Fitting a nanobody to the LpdD-like chaperone-like domain protein from a Thorarchaeota archaeon

The chemical problem at this site is one of mixed demands. An arginine-rich helix runs into a histidine-bearing loop, with hydrophobic side chains nearby, so a binder has to replace the water around polar groups while also covering greasy surface. The target is the LpdD-like chaperone-like domain-containing protein from a Thorarchaeota archaeon. None of this has been measured: structures and binding outcomes are all predictions.

Target: MKLEREYRSRKITLEARWIGDDFATTIYGGDAAHIGGVSIATVSESKHRGVPTVSVSTVSVPGHKEFVLSAPLAERICRRTHCTVTLMLGVHFDDATSGDIDAVSSLLEDLVSEMLSKMPTKNG

Starting nanobody: QVQLVESGGGLVQVGGSLRLSCVVSGSDFSLYNPGWYRQAPGKRREMVADISYFGNALYAGSVKGRFTISRDNAKKTSYLQMNNVKPEDTGVYYCRLENRDEYWGQGTQVTVSS

Predicted starting complex, target first:
Amino acid sequence: MKLEREYRSRKITLEARWIGDDFATTIYGGDAAHIGGVSIATVSESKHRGVPTVSVSTVSVPGHKEFVLSAPLAERICRRTHCTVTLMLGVHFDDATSGDIDAVSSLLEDLVSEMLSKMPTKNG
Amino acid sequence: QVQLVESGGGLVQVGGSLRLSCVVSGSDFSLYNPGWYRQAPGKRREMVADISYFGNALYAGSVKGRFTISRDNAKKTSYLQMNNVKPEDTGVYYCRLENRDEYWGQGTQVTVSS
């Protein structure tokens, strides 16, 4: 699956696929696409009678702050799907203002929402 | 305005079965994860079951193998089938809808008698 958005005349691309019963997502683009951070989210059971919880682990490239957005997005995908998921996030805009960061954050949420709406089967 | 109405609660004997329903209005139900929670007197509300928007179910360990959550998008309804009920299943059962926001029903009482 591949989805696209445009911001400031630059492309932001989401790619996603099933890896068995798990789900892999990458979001990249802007002025310079790169690898900024990777989050993995999974459902686990607590020691107290097996209550399901979502656990998130994140690795970031030094000097990149995409992990601030990749962790909550990965958690959201995991909570919605009940699958183990990965999210790589690497979106950069030169001279980004706080307004640009907010707009990109909203755009990433919309991309994830569209992806979730289009993934009702693994056989697609 | 989203409304959730639970039904199907009542008195059930140990080892018996009961089916709870939650009818949803005021939302696109197909976009939500329905869930069931319960609260016994003096205890915190606890998760019972949750089903993803495309059908992947999760259960608390205490009910796994005995309870089944399901959904019917055409009827905007989630169900909790409770089989082989135990005294510890007694409580108020709440349905929940979650996507980015969450909504709760008002609850239905389930009482398991010995």

Numbering is sequential along each chain, with no antibody scheme. Edits are always in the nanobody, and each mutant is compared with the working design, the best so far.

The first mutant, Ser52Gln with Leu58Tyr, performs far worse in prediction than the starting design. In CDR2, Ser52 rests against target Thr81 and His82, and Leu58 against target Val43, Pro52 and His82. Both replacements are larger and may crowd that histidine, but no reliable pose emerges to check.

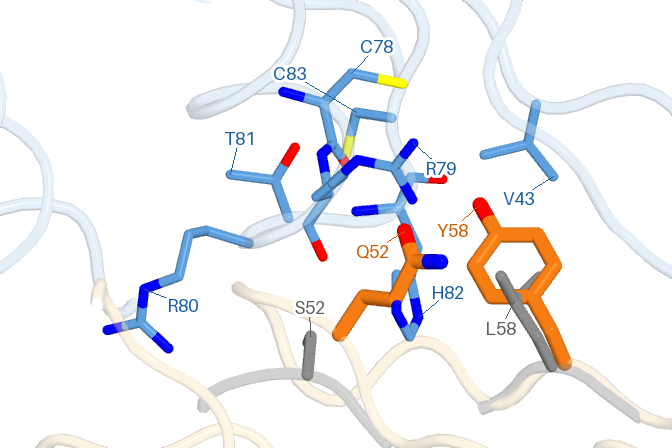
Ser52Gln and Leu58Tyr overlaid on the earlier pose near target Val43, Thr81 and His82, with old side chains gray, new ones orange and the target blue. These views use one predicted model apiece and draw its polar contacts as dashes; the description keeps to bonds found in a majority of the models.

Asp50Gly with Tyr53Arg underperforms the working design by a wide predicted margin. Asp50 hydrogen-bonds to target His82, while Tyr53 lies against target Arg80 and Leu116 and bonds to the latter's backbone. The mutant has no dependable pose. Placing arginine beside arginine could be costly, though the edits are not separated.

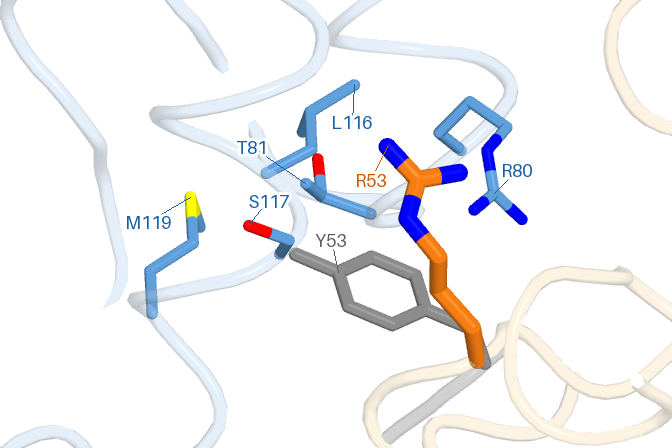
Tyr53Arg overlaid on the earlier pose near target Arg80 and Leu116.

What Asp50Asn with Asn56Gly does to predicted binding is reduce it sharply, leaving the docking uncertain. Glycine removes the CDR2 side chain that bonds to target Thr81's backbone and may loosen the loop, while Asn50 removes a charge beside target His82.

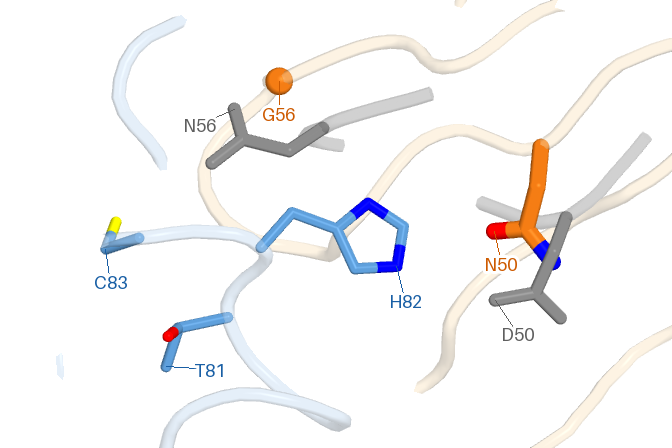
Asp50Asn and Asn56Gly near target Thr81 and His82.

Asp50His with Leu58Tyr appears to impair modelled binding severely. Both original residues touch target His82, and two new rings may not fit there, although the model settles on no arrangement.

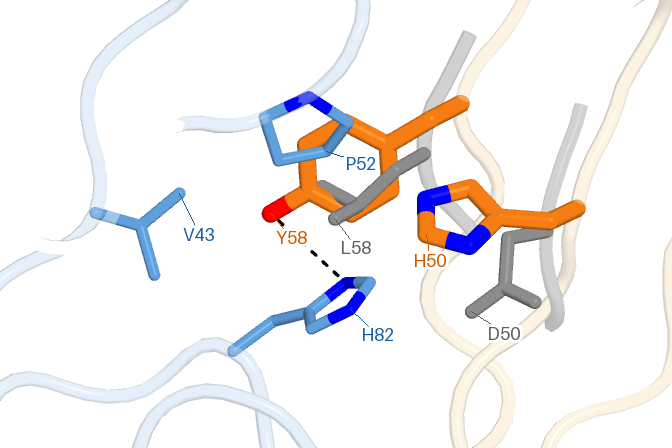
Asp50His and Leu58Tyr near target Val43, Pro52 and His82.

Ala57Leu comes out unfavorable in prediction, plainly but less drastically. This CDR2 alanine only grazes target His82, and the leucine version cannot be placed with confidence. The contacts do not explain the loss.

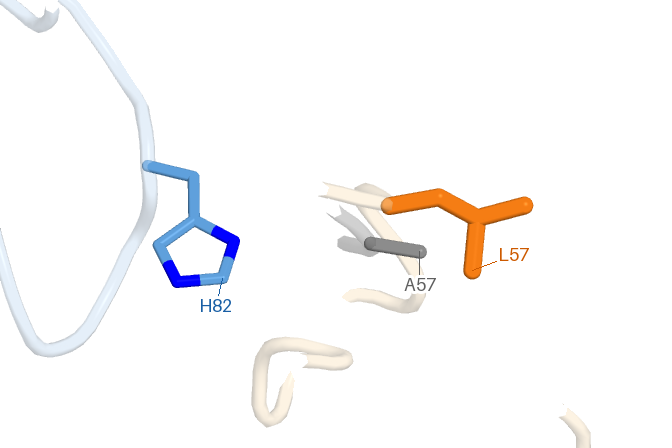
Ala57Leu beside target His82.

The sequence containing Tyr32Glu and Asn33Tyr is predicted to bind far more loosely. In CDR1, Tyr32 merely brushes target Arg80, but Asn33 bonds to that arginine and to the backbone of both it and target Arg79. Tyrosine probably cannot reproduce the short amide's network, though with paired edits and no firm pose this is inference.

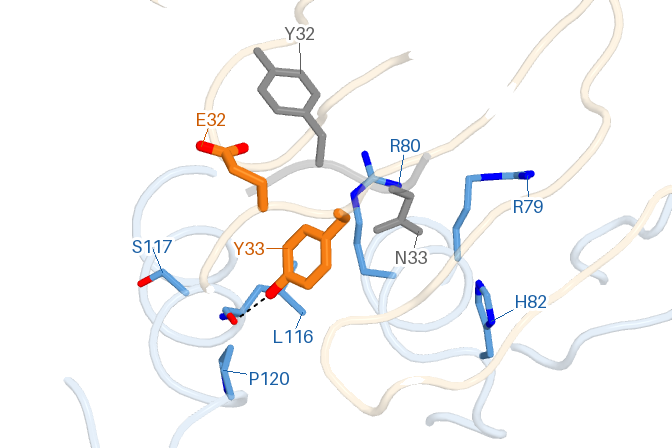
Tyr32Glu and Asn33Tyr near target Arg79 and Arg80.

Asp50Ala performs on par with the working design in the model. Alanine loses the hydrogen bond to target His82 and hardly reaches it, while nanobody Phe54 gains contact with target Thr121. The bond therefore looks dispensable, perhaps because it only just repays the cost of stripping water from a carboxylate. The working design keeps Asp50.

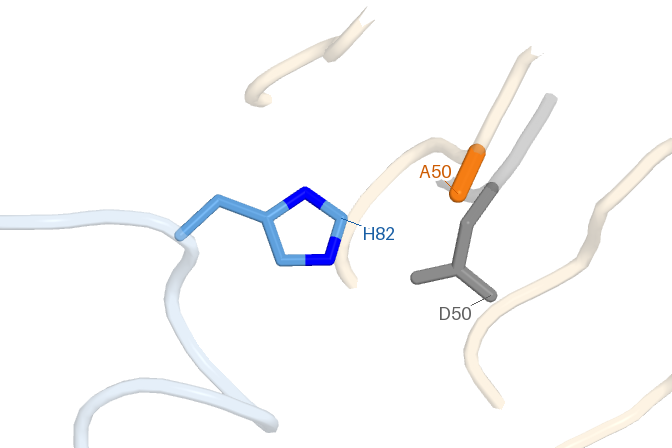
Asp50Ala beside target His82.

Tyr32Glu with Asp50Tyr falls far short of the working design in predicted binding and yields no trustworthy pose. Since alanine is tolerated at 50, bulk against target His82 is a likelier problem than the missing bond. Tyr32Glu could also be responsible.

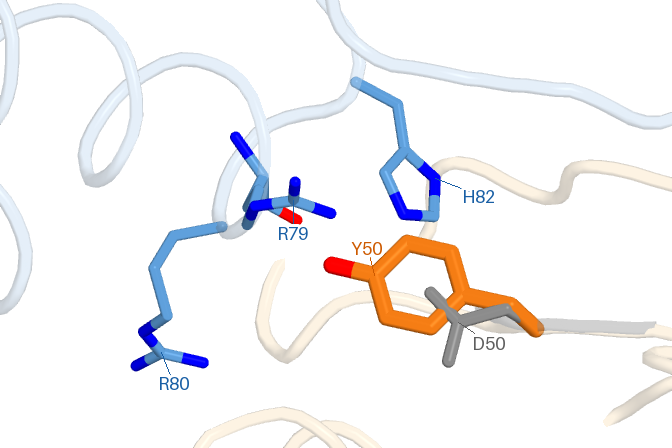
Asp50Tyr overlaid on the earlier pose near target Arg80 and His82.

Ser52Val alone greatly reduces predicted binding. Serine fits against target Thr81 and His82, and valine swaps its hydroxyl for a branched, nonpolar group. With no settled pose, I can only infer a tight, polar niche.

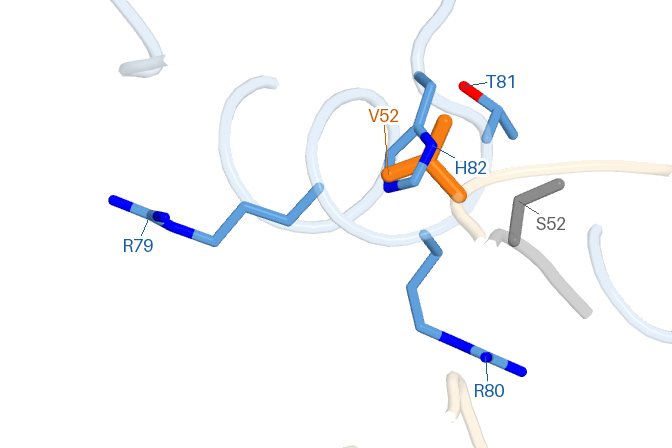
Ser52Val overlaid on the earlier pose near target Thr81 and His82.

Ser52Arg with Asn56Gly appears to damage modelled binding badly, and the orientation is unresolved. It brings a long cation into the serine's niche and removes Asn56's side-chain bond to target Thr81.

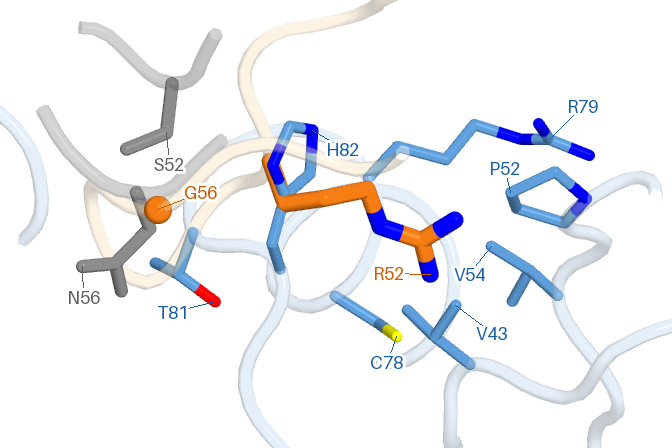
Ser52Arg and Asn56Gly overlaid on the earlier pose near target Thr81 and His82.

Tyr32Asp with Ser52Asp is strongly unfavorable in prediction, with no credible docking. Acids might seem to suit the neighborhood of target Arg80, but Asp52 would probably have to shed water against target Thr81 and His82. Either edit could contribute.

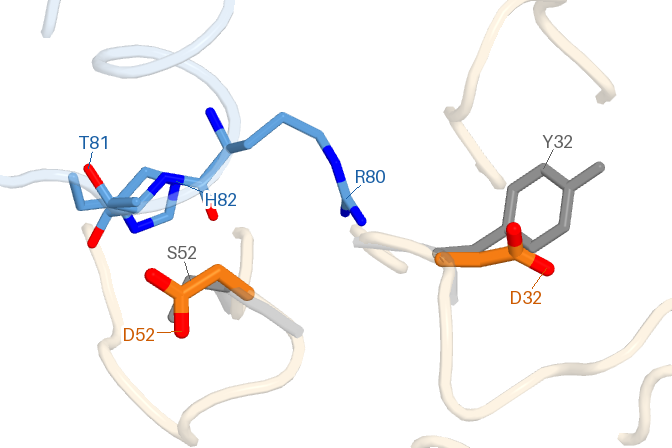
Tyr32Asp and Ser52Asp overlaid on the earlier pose near target Arg80, Thr81 and His82.

With Ser52Arg alone, the nanobody is expected to bind much more loosely. The pose is again uncertain, but this edit evidently suffices without Asn56Gly, consistent with little room beside target Thr81 and His82.

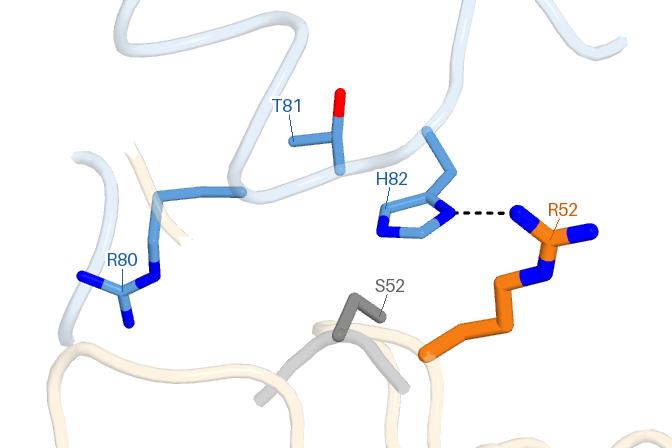
Ser52Arg near target Arg80, Thr81 and His82.

Asn56Arg with Glu98Phe performs better than the working design in prediction. Arg56 gives up the bond to target Thr81, keeps its own backbone bond to target His82, and now also lies along that histidine and bonds to its backbone. In CDR3, Glu98 scarcely reached target Arg79 and Arg80, whereas Phe98 packs against Arg80, and aromatic rings make good partners for arginine. The credit cannot be divided, and both edits enter the working design.

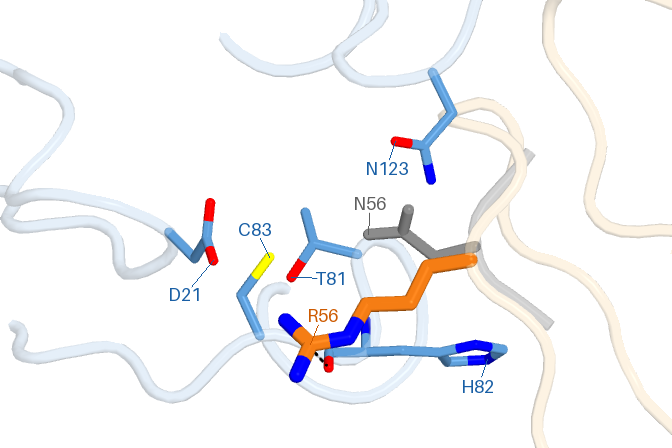
Asn56Arg near target Asp21, Thr81, His82 and Cys83.

Ile51Asn with Ser52Asn underperforms this new working design heavily in prediction, without a usable pose. Ile51 hardly contacts target His82 but may support CDR2 itself, and Asn52, though polar, is larger than serine.

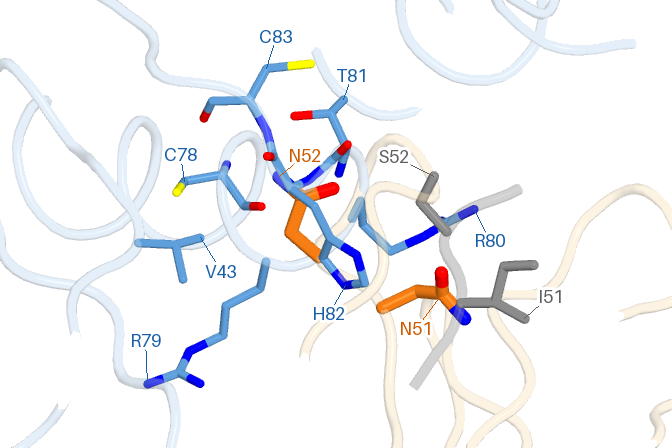
Ile51Asn and Ser52Asn overlaid on the earlier pose near target Thr81 and His82.

What Phe54Ile does to predicted binding is improve it greatly. This CDR2 phenylalanine touches target Trp18, Thr81, Met119, Pro120 and Thr121, and isoleucine retains only Thr81 and Met119. However, nanobody Ser52 gains a hydrogen bond to target Thr81's backbone, and Arg56 reaches target Cys83. The smaller hydrophobe probably lets the loop seat better. Ile54 joins the working design.

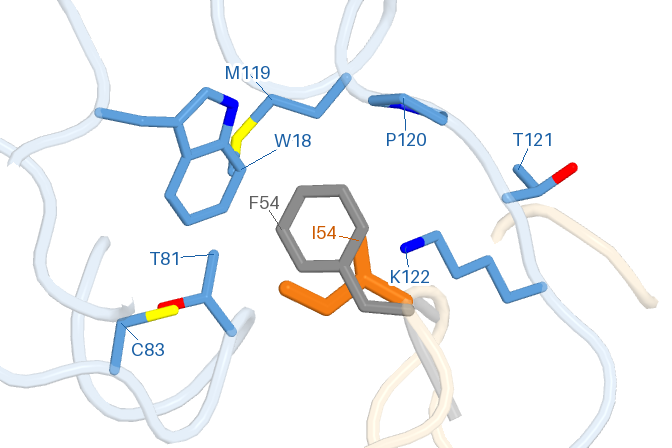
Phe54Ile among target Trp18, Thr81, Met119, Pro120 and Thr121.

Ile54Val with Gly55Ile appears to weaken modelled binding drastically. Val54 keeps isoleucine's partners, and Ile55 meets target Asn123 where glycine only skimmed the target's tail. Elsewhere, nanobody Asn33 and Phe98 stop packing on target Arg80, with Phe98 moving to Arg79, and the backbone bond to target Gly50 passes from nanobody Gly61 to Met47. This suggests a shifted binder, possibly from bulk at 55, though neither edit is isolated.

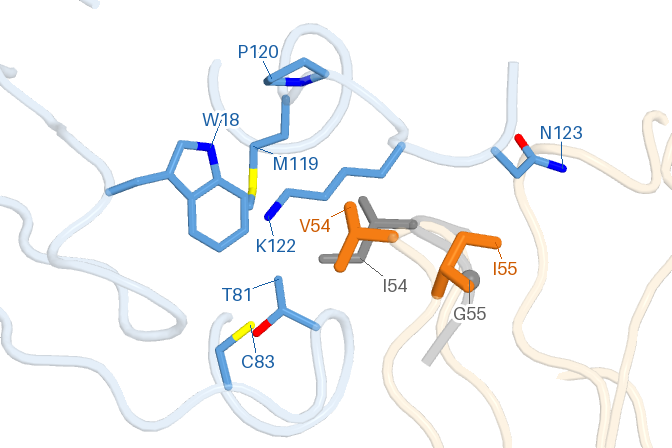
Ile54Val and Gly55Ile near target Thr81, Met119 and Asn123.

Ile54Phe with Leu58Lys is highly unfavorable in prediction, and no convincing pose remains. It reverses the helpful change beside target Thr81 and Met119, and puts a charge against hydrophobic target Val43 and Pro52. Both plausibly hurt.

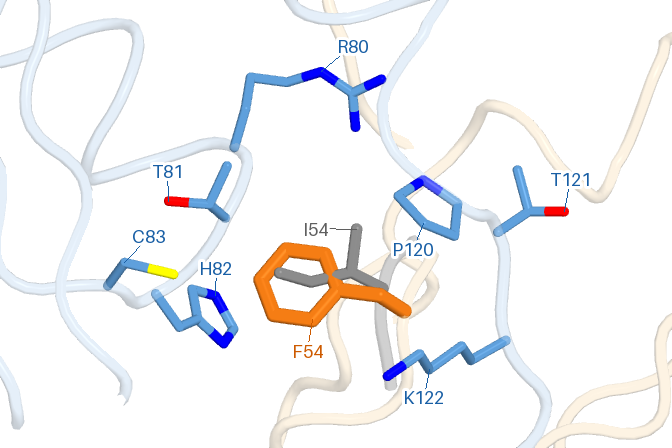
Ile54Phe overlaid on the earlier pose near target Thr81, Pro120 and Thr121.

The best design overall carries Phe54Ile, Asn56Arg and Glu98Phe, and is predicted to bind far better than the start. Its confidently modelled interface includes salt bridges from Arg56 to target Asp21 and from Arg100 to target Glu109.

Final nanobody: QVQLVESGGGLVQVGGSLRLSCVVSGSDFSLYNPGWYRQAPGKRREMVADISYIGRALYAGSVKGRFTISRDNAKKTSYLQMNNVKPEDTGVYYCRLFNRDEYWGQGTQVTVSS

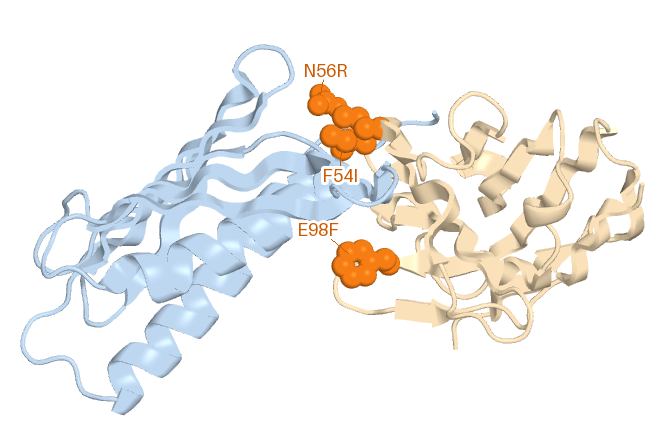
The final complex, with the target pale blue, the nanobody pale orange and the changed side chains as orange spheres.

The predictions favor a binder built around target Arg80, Thr81 and His82. Arg80 is met by a short amide at nanobody position 33 and aromatics at 53 and 98. Thr81 and His82 suit a small serine at 52, and Thr81 and Met119 prefer isoleucine to phenylalanine at 54. Arginine at 56 reaches target His82 and Asp21, while leucine at 58 covers target Val43 and Pro52. Position 50 accepts aspartate or alanine.

The clearest things to avoid are enlarging Ser52 or Ala57 and restoring the ring at 54. Rings at 50, bulk at 55, glycine at 56, acids at 32 and replacements at 33, 51, 53 or 58 also fare poorly in prediction, but only as parts of pairs, so those warnings are less certain.